# Nanobody design against a MADF domain-containing protein

The target is a MADF domain-containing protein from Acanthoscelides obtectus.

Target sequence: MNDELLIQLVEKCPHIYNKTLKEYKDDKMKENNWLSIAEFLDSEPAIVKKRWDNLRDRFVRAYRQYNTVLPSGSGGETQK

Starting nanobody, numbered sequentially: QVQLQESGGGLVQAGGSLRLSCAASGSLSYAYTMGWYRQAPGKQREFVAISLFGITNYAGSVKGRFTISRDNAKNTVYLQMNSLEPEDTAVYYCNVRDSGVQYWGQGTQVTVSA

In silico complex, binder last:
């Protein structure tokens, strides 16, 4: 599965992850969006959701490590 | 219900270009795909290109030669076909997928002569 395309597609659906949007609580809209993302990637909603959870968790870990591993003179280190 | 109207097909010599259009009418949700498929005589219908939110993907045989684009204000998808080859000869179908439902156009004939 192309992780870059999955990330780009999820970025276009902010109501999947942005709790400040009222659409965030619209489970039918979110499921329809996951279905469309899965269809685009020639996959299934459950598979793409699981892949996204894994990618999101890896990104959050890398972000925390970047913010805790910034010794003097090492500013600007890229995440992951 | 969603209805699709394709246009832009025709006869062209190898190396030439055509631009297909497909206009969708009806109610569509926030996230729907628009794409193009084709069917040559005696063959199964095959994937050509798809778009979701302006993000695109292509069949390997057309990548670099075909470009899909969308005008969301008009609910219209385009397929720019360049460097056409005789094996691109087929009926081209517009496809929309929305909320688990597929909609198909009537098809438009593209014929590429050697």
């Amino acid at each position: 599965m192309n992780d870059e395309l999955l990330i780009q597609l999820v970025e276009k659906c902010p109501h999947i992850y942005n709790k400040t949007l009222k659409e965030y609580k619209d489970d039918k809209m979110k499921e329809n969006n996951w279905l469309s993302i899965a269809e685009f990637l020639d996959s299934e909603p459950a598979i793409v959701k699981k892949r996204w959870d894994n990618l999101r968790d890896r990104f959050v870990r890398a972000y925390r490590q970047y913010n805790t591993v910034l010794p003097s003179g090492s500013g600007g280190e890229t995440q992951k | 219900q969603v209805q699709l109207q394709e246009s832009g097909g025709g006869l062209v010599q190898a190396g030439g270009s055509l631009r297909l259009s497909c206009a969708a009418s009806g109610s569509l949700s926030y996230a729907y795909t628009m794409g193009w498929y084709r069917q040559a005589p005696g063959k199964q219908r095959e994937f050509v290109a798809i778009s979701l939110f302006g993000i695109t993907n292509y069949a390997g045989s057309v990548k670099g030669r075909f470009t899909i684009s969308r005008d969301n204000a008009k609910n219209t998808v385009y397929l720019q076909m360049n460097s056409l080859e005789p094996e691109d000869t087929a009926v081209y179908y517009c496809n929309v997928r929305d909320s688990g439902v597929q909609y198909w156009g009537q098809g438009t004939q593209v014929t590429v002569s050697a």

All structures and binding effects described here are computed predictions, not measurements.

## CDR1 and its neighboring loops

Round 1 tests Ala31Ser in CDR1, which is predicted to be harmless but no improvement. Alanine rests against target Asn33 and hydrogen-bonds to Ser36 through its backbone. Serine keeps those contacts and adds hydrogen bonds to target Asn32, Asn33 and Ser36. Binder Tyr30, however, loses its bond to the backbone of target Lys12, which may offset the additions. The starting design remains the baseline.

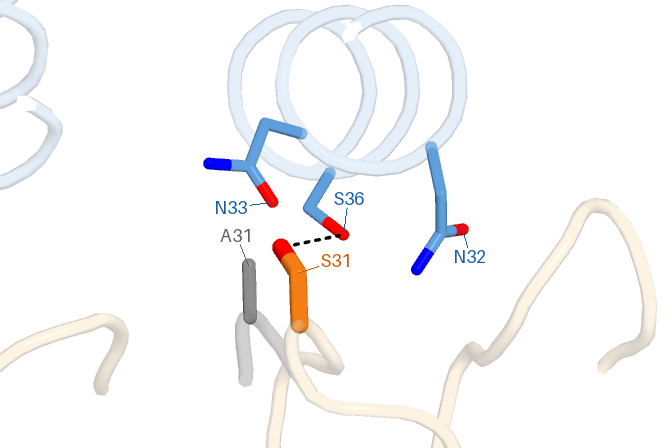
Ala31Ser beside target Asn32, Asn33 and Ser36, with the old side chain gray, the new one orange and target residues blue. The close-ups each come from a single predicted structure, whose polar contacts are dashed; the text goes by what most predictions agree on, which may be fewer bonds.

In round 2, Thr33Val + Ile55Val + Asp98Ile + Ser99Gln gives a predicted gain. Val33 in CDR1 packs against target Ser36, which threonine only grazed, while Val55 in CDR2 keeps isoleucine's contacts with Gln8, Leu9 and Phe40. In CDR3, Ile98 brushes target Glu39 where aspartate had no lasting contact, and Gln99 trades a hydrogen bond to Asn32 for light touches. Binder Arg97 and Gly100 gain hydrogen bonds to Glu39, though Tyr30 loses its Lys12 bond. Removing a negative charge near Glu39 may help, but no mutation is isolated. All four enter the baseline.

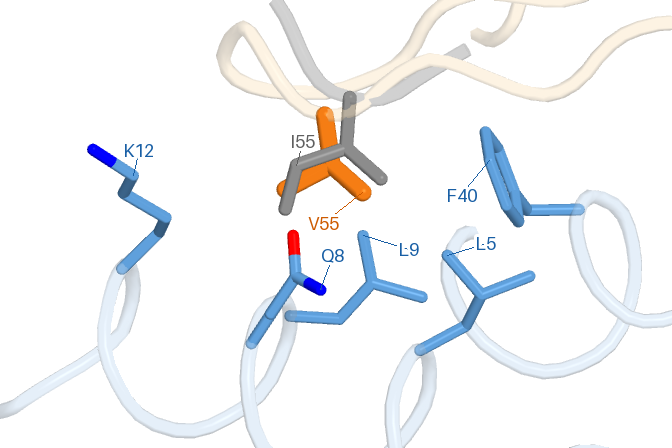
Ile55Val with target Leu5, Gln8, Leu9, Lys12 and Phe40.

Round 3, Tyr30Phe + Tyr32Phe + Ser51Gly + Gly100Pro, ranks worse and is dropped. Position 30 leaves target Met29 and only skims His15, position 32 loses its faint contact with Ser36, and position 51 still just grazes Phe40. Proline has no backbone NH to donate, which may explain why position 100 loses its hydrogen bond to target Glu39. Binder Ala31 also loses its bond to Ser36, although Arg97 swaps its hydrogen bond to Glu39 for a salt bridge.

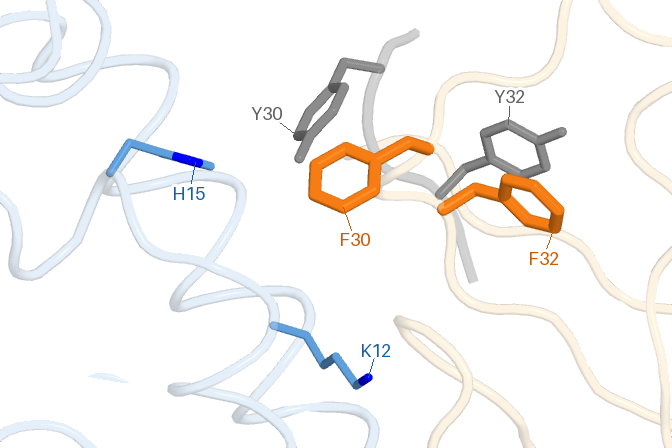
Tyr30Phe + Tyr32Phe near target Lys12 and His15, with the old binder laid onto the new pose.

Ser51Asn + Asn57Tyr + Ile98Pro + Gln99Glu, in round 4, is a large predicted loss. The variant cannot be placed reliably, so its contacts are unknown. In the baseline, Asn57 lies against target Leu5 and Phe40, and the other three residues touch the target only lightly. Tyrosine might crowd that site, and glutamate might be repelled by target Glu39. None is kept.

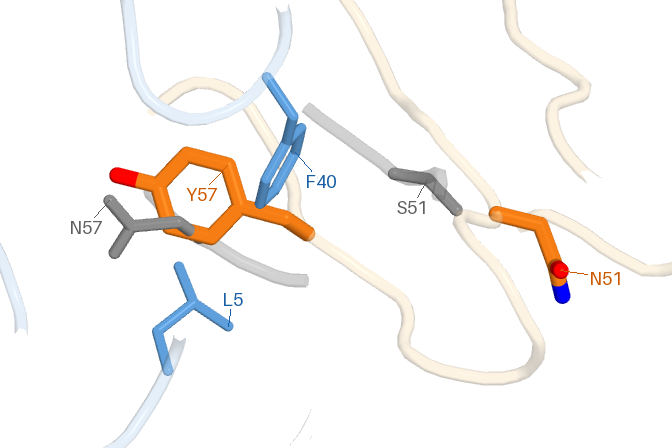
Asn57Tyr + Ser51Asn with target Leu5 and Phe40.

Round 5 returns to Ala31Ser, and on this baseline it is predicted to be helpful. Serine keeps alanine's backbone bond to target Ser36 and adds hydrogen bonds to Asn32, Asn33 and Ser36, as binder Tyr30 shifts from Met29 to Asn32. A small hydroxyl group seems suited to this polar stretch of helix. Unlike in round 1, Tyr30 has no Lys12 bond left to lose, which may be why the same mutation now pays off. Ser31 joins the baseline.

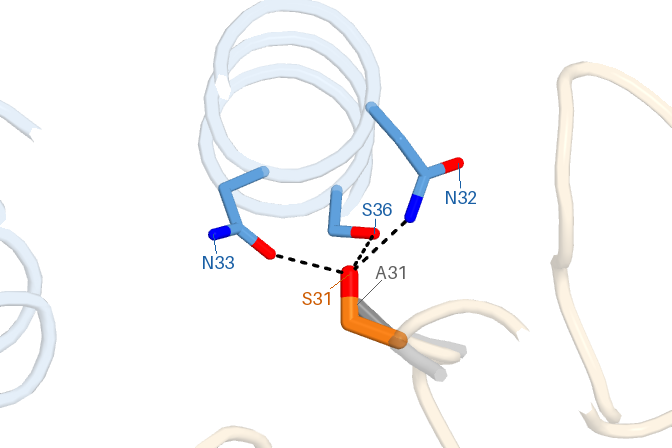
Ala31Ser with target Asn32, Asn33 and Ser36.

## CDR2 and CDR3 along the target helices

Round 6 tries Gln99Arg, which ranks about the same and is not adopted. Arginine, like glutamine, only brushes target Asn32, Leu35 and Glu39. It forms no salt bridge, so the added charge apparently has little to offer here.

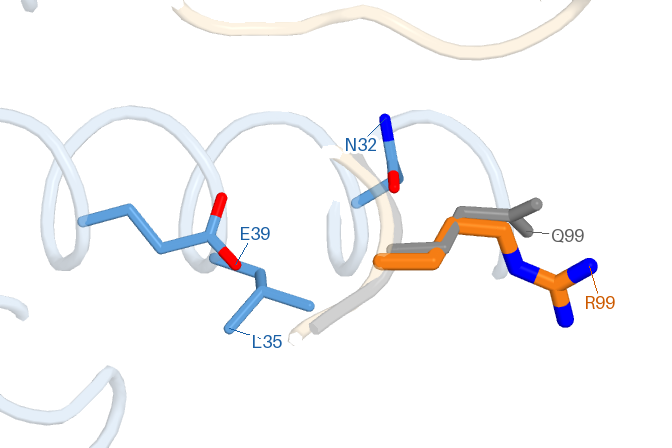
Gln99Arg near target Asn32, Leu35 and Glu39.

In round 7, Tyr30Ser + Leu52Val + Phe53Leu + Thr56Gly is predicted to be very harmful, and no dependable binding pose emerges. In the baseline, Tyr30 meets target Asn32, Leu52 sits against Leu9, Ser36, Ile37 and Phe40, and Phe53 covers Lys12, Cys13 and Ile37. Thr56 just reaches Leu5 and Phe40. Every replacement is smaller, so together they probably remove too much packing surface. The baseline stands.

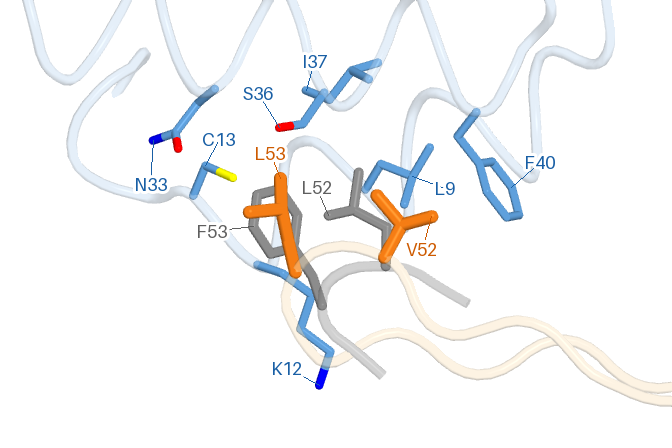
Leu52Val + Phe53Leu among target Leu9, Lys12, Cys13, Ser36, Ile37 and Phe40.

Gly100Asp, in round 8, is predicted to be harmless, and glycine stays. Aspartate preserves the backbone bond to target Glu39 and adds packing against Leu35, but it also puts a negative charge near Glu39. The extra contact and the repulsion may cancel.

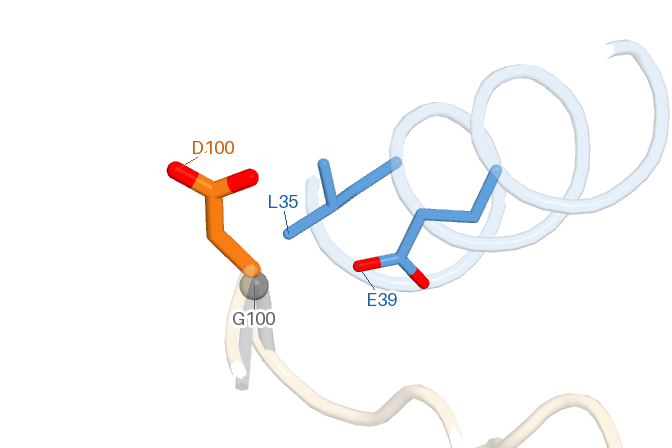
Gly100Asp beside target Leu35 and Glu39.

Round 9 combines Ile50Val + Phe53Gln for a predicted loss. Valine still contacts target Phe40, as isoleucine did. Glutamine keeps only Lys12, giving up the ring's contacts with Cys13 and Ile37, and binder Ser31 loses hydrogen bonds to Asn32 and Asn33. A polar side chain on this largely nonpolar patch is the likelier cause, though the pair is not separated. Both are discarded.

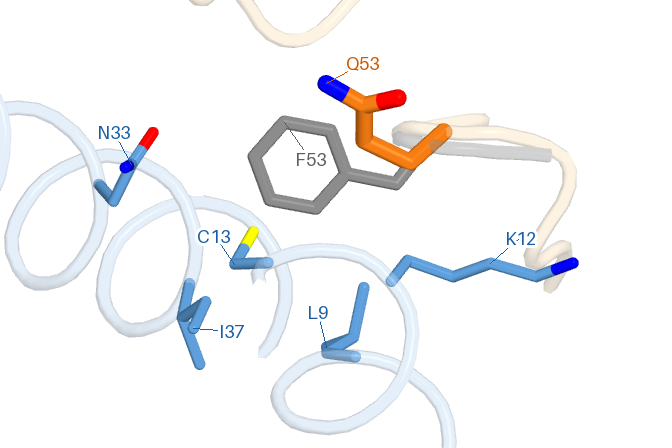
Phe53Gln with target Leu9, Lys12, Cys13, Asn33 and Ile37.

With Phe53Trp + Gly100Arg, round 10 ranks better. Tryptophan retains phenylalanine's contacts with target Lys12, Cys13 and Ile37, and its larger ring also reaches Leu9, Pro14 and Asn33. Arginine keeps glycine's backbone bond to Glu39, lies along Leu35 and forms a salt bridge with Glu44. Binder Val55 gains contact with Lys12, while Ser31 loses some hydrogen bonding and Leu52 leaves Ile37. Broader packing and complementary charge could each contribute, and both mutations are carried forward.

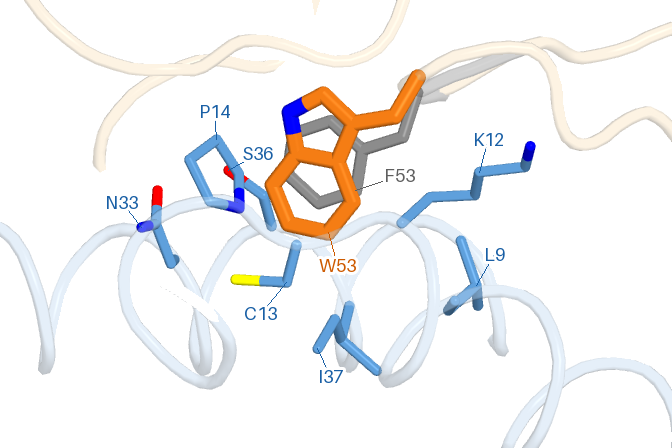
Phe53Trp with target Leu9, Lys12, Cys13, Pro14, Asn33 and Ile37.

## Around target Phe40 and the flanking contacts

Round 11 tests Ile50Phe, which is predicted to be harmful. Both side chains pack against target Phe40, but with phenylalanine, binder Ser31 loses its backbone bond to Asn32 and Val33 moves from Ser36 to Glu39. The bulkier ring may nudge CDR1 out of position. Isoleucine is retained.

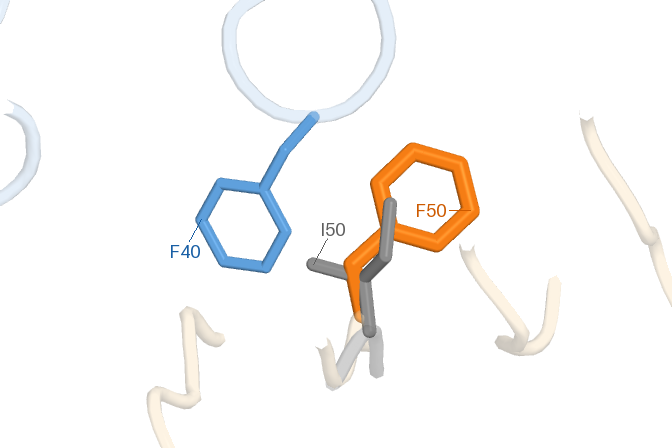
Ile50Phe against target Phe40.

Tyr30Ser + Arg100Gly ranks worse in round 12 and is not kept. Serine makes no lasting contact where tyrosine covered target Met29 and Asn32. Glycine only grazes Leu35 and Glu39, without arginine's salt bridge to Glu44 or its backbone bond. Binder Ser31 also loses its backbone bonds to Asn32 and Ser36, despite regaining a side-chain bond to Ser36. Either truncation could account for the result.

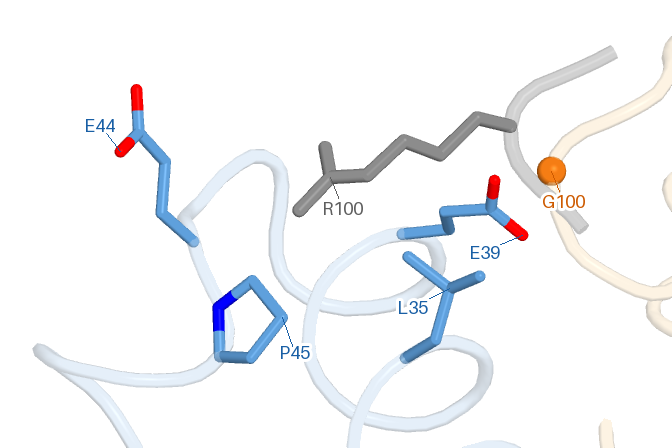
Arg100Gly near target Leu35, Glu39, Glu44 and Pro45.

Round 13, Ser31Trp + Ile50Met + Leu52Ser + Trp53Asp, brings a large predicted loss and leaves the baseline unchanged. The model finds no trustworthy arrangement of the complex. Tryptophan may be too large for Ser31's polar site at target Asn32, Asn33 and Ser36. Serine and aspartate put polar groups where Leu52 and Trp53 covered nonpolar surface, including Leu9, and methionine replaces Ile50 at Phe40. Their separate effects are unknown.

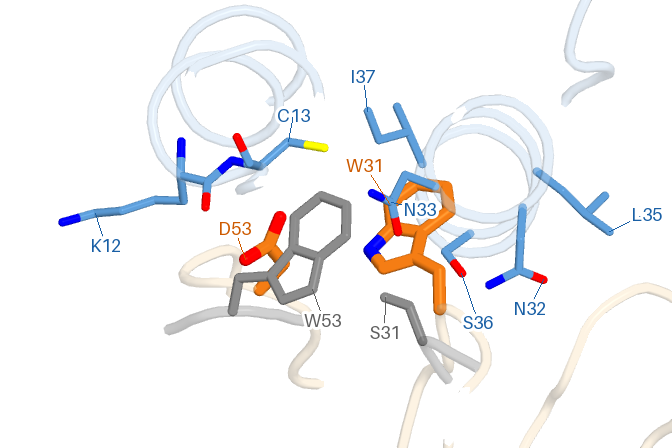
Ser31Trp + Trp53Asp, laid onto the earlier design's pose, near target Lys12, Cys13, Asn32, Asn33, Ser36 and Ile37.

In round 14, Ser31Ala + Trp53Phe + Val55Ile + Gln99Gly ranks far worse and is dropped. Ala31 keeps only the backbone bond to target Ser36, and Phe53 covers just Lys12 and Cys13. Ile55 loses Phe40, while Gly99 remains peripheral. In CDR3, Arg97 switches its salt bridge from target Asp42 to Glu39, and Arg100 loses its backbone bond. Three of these mutations restore starting residues, and the interface thins across all three loops.

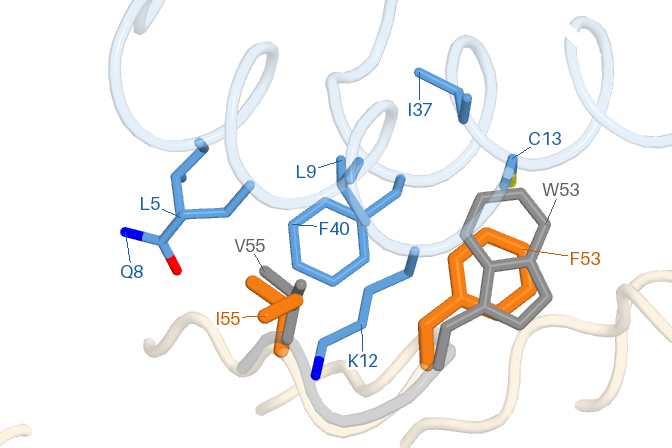
Trp53Phe + Val55Ile with target Gln8, Leu9, Lys12, Cys13, Ile37 and Phe40.

Ile50Leu, in round 15, is predicted to be harmless. Leucine packs on target Phe40 as isoleucine does, and no other contact changes. Alongside round 11, this suggests that a medium aliphatic side chain fits better than a ring. With nothing gained, Ile50 stays.

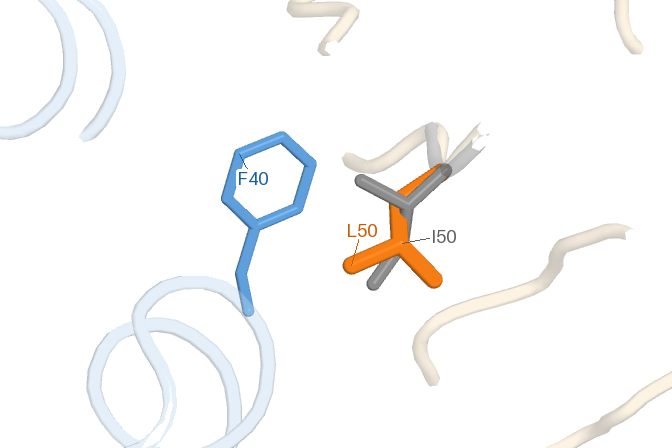
Ile50Leu against target Phe40.

Round 16 tries Ser31Gly + Ile50Arg + Ser51Gly + Leu52Thr, predicted to be very harmful. Arg50 keeps the contact with target Phe40, hydrogen-bonds to its backbone and forms a salt bridge with Asp42. But Gly31 loses the bonds to Asn32 and Asn33, and Thr52 gives up Leu9 and Ser36, retaining only Phe40. Position 51 remains marginal. The new polar contacts apparently cannot make up for these losses, and the variant is set aside.

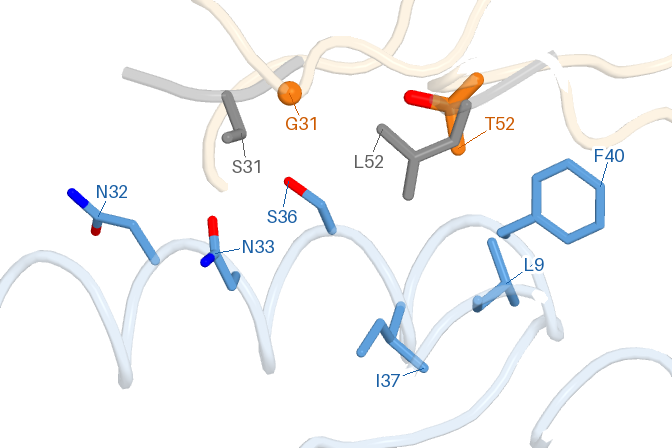
Leu52Thr + Ser31Gly with target Leu9, Asn32, Asn33, Ser36 and Phe40.

A large predicted loss follows Ile50Pro + Arg100Tyr in round 17. Proline scarcely reaches target Phe40, where isoleucine packed, and may distort the binder's strand. Tyrosine keeps arginine's contact with Leu35 but loses the Glu39 backbone bond and the Glu44 salt bridge. Neither is adopted.

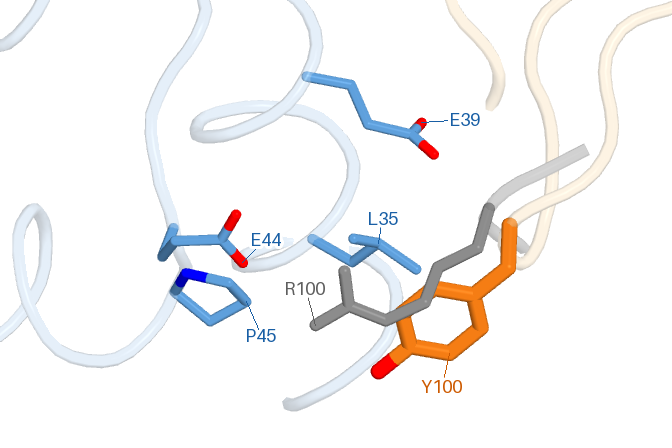
Arg100Tyr near target Leu35, Glu39, Glu44 and Pro45.

Round 18, Ser31Leu + Val33Thr + Ile50Tyr + Val55Ile, ranks far worse, with a pose too uncertain to interpret. Leucine removes the hydroxyl that bonded to target Asn33. Val33, Ile50 and Val55 all contact target Phe40 in the baseline, so making one polar and the others larger may spoil their shared fit. The baseline is unchanged.

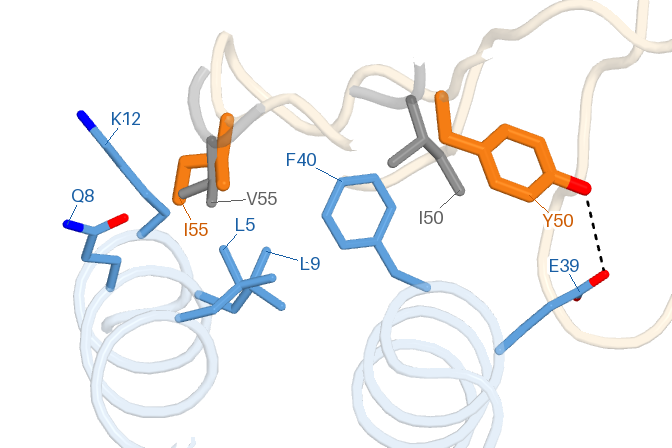
Val55Ile + Ile50Tyr with target Leu5, Gln8, Leu9, Lys12, Glu39 and Phe40.

## The whole interface

The best design comes from round 10 and carries Ala31Ser + Thr33Val + Phe53Trp + Ile55Val + Asp98Ile + Ser99Gln + Gly100Arg. It ranks far better than the start, and its predicted interface is moderately confident.

Final sequence: QVQLQESGGGLVQAGGSLRLSCAASGSLSYSYVMGWYRQAPGKQREFVAISLWGVTNYAGSVKGRFTISRDNAKNTVYLQMNSLEPEDTAVYYCNVRIQRVQYWGQGTQVTVSA

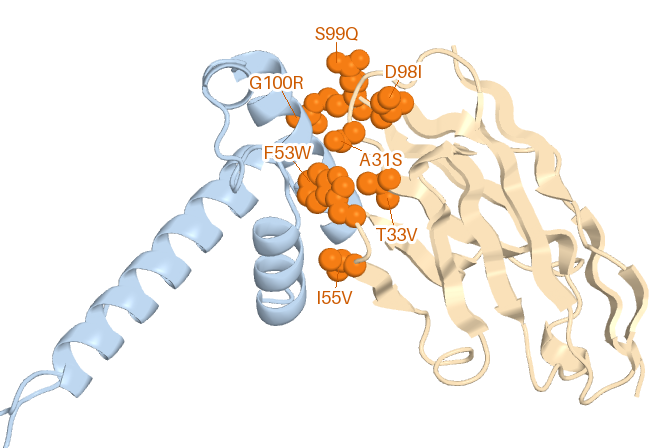
The final complex, with the target pale blue, the binder pale orange and side chains that differ from the start as orange spheres.

The predictions favor a close, mostly aliphatic fit around target Phe40, made by binder Val33, Ile50, Leu52 and Val55, with Asn57 alongside. Position 50 accepts isoleucine or leucine. Next to this cluster, they favor a large aromatic at 53, spanning target Leu9, Lys12, Cys13, Pro14 and Ile37, although tryptophan's gain is shared with Arg100.

On the polar side, the favored arrangement is a small hydrogen-bonding serine at 31, facing target Asn32, Asn33 and Ser36, with Tyr30 beside it. Binder Arg97 and Arg100 meet the acidic Glu39, Asp42 and Glu44. Charge alone is not decisive, since neither arginine at 99 nor aspartate in place of Gly100 changes the ranking.

The predictions disfavor phenylalanine at 50. Less certainly, because these come only in combinations, they also disfavor smaller or polar residues at 30, 52 and 53, bulky ones at 31, and proline at 50 or 100.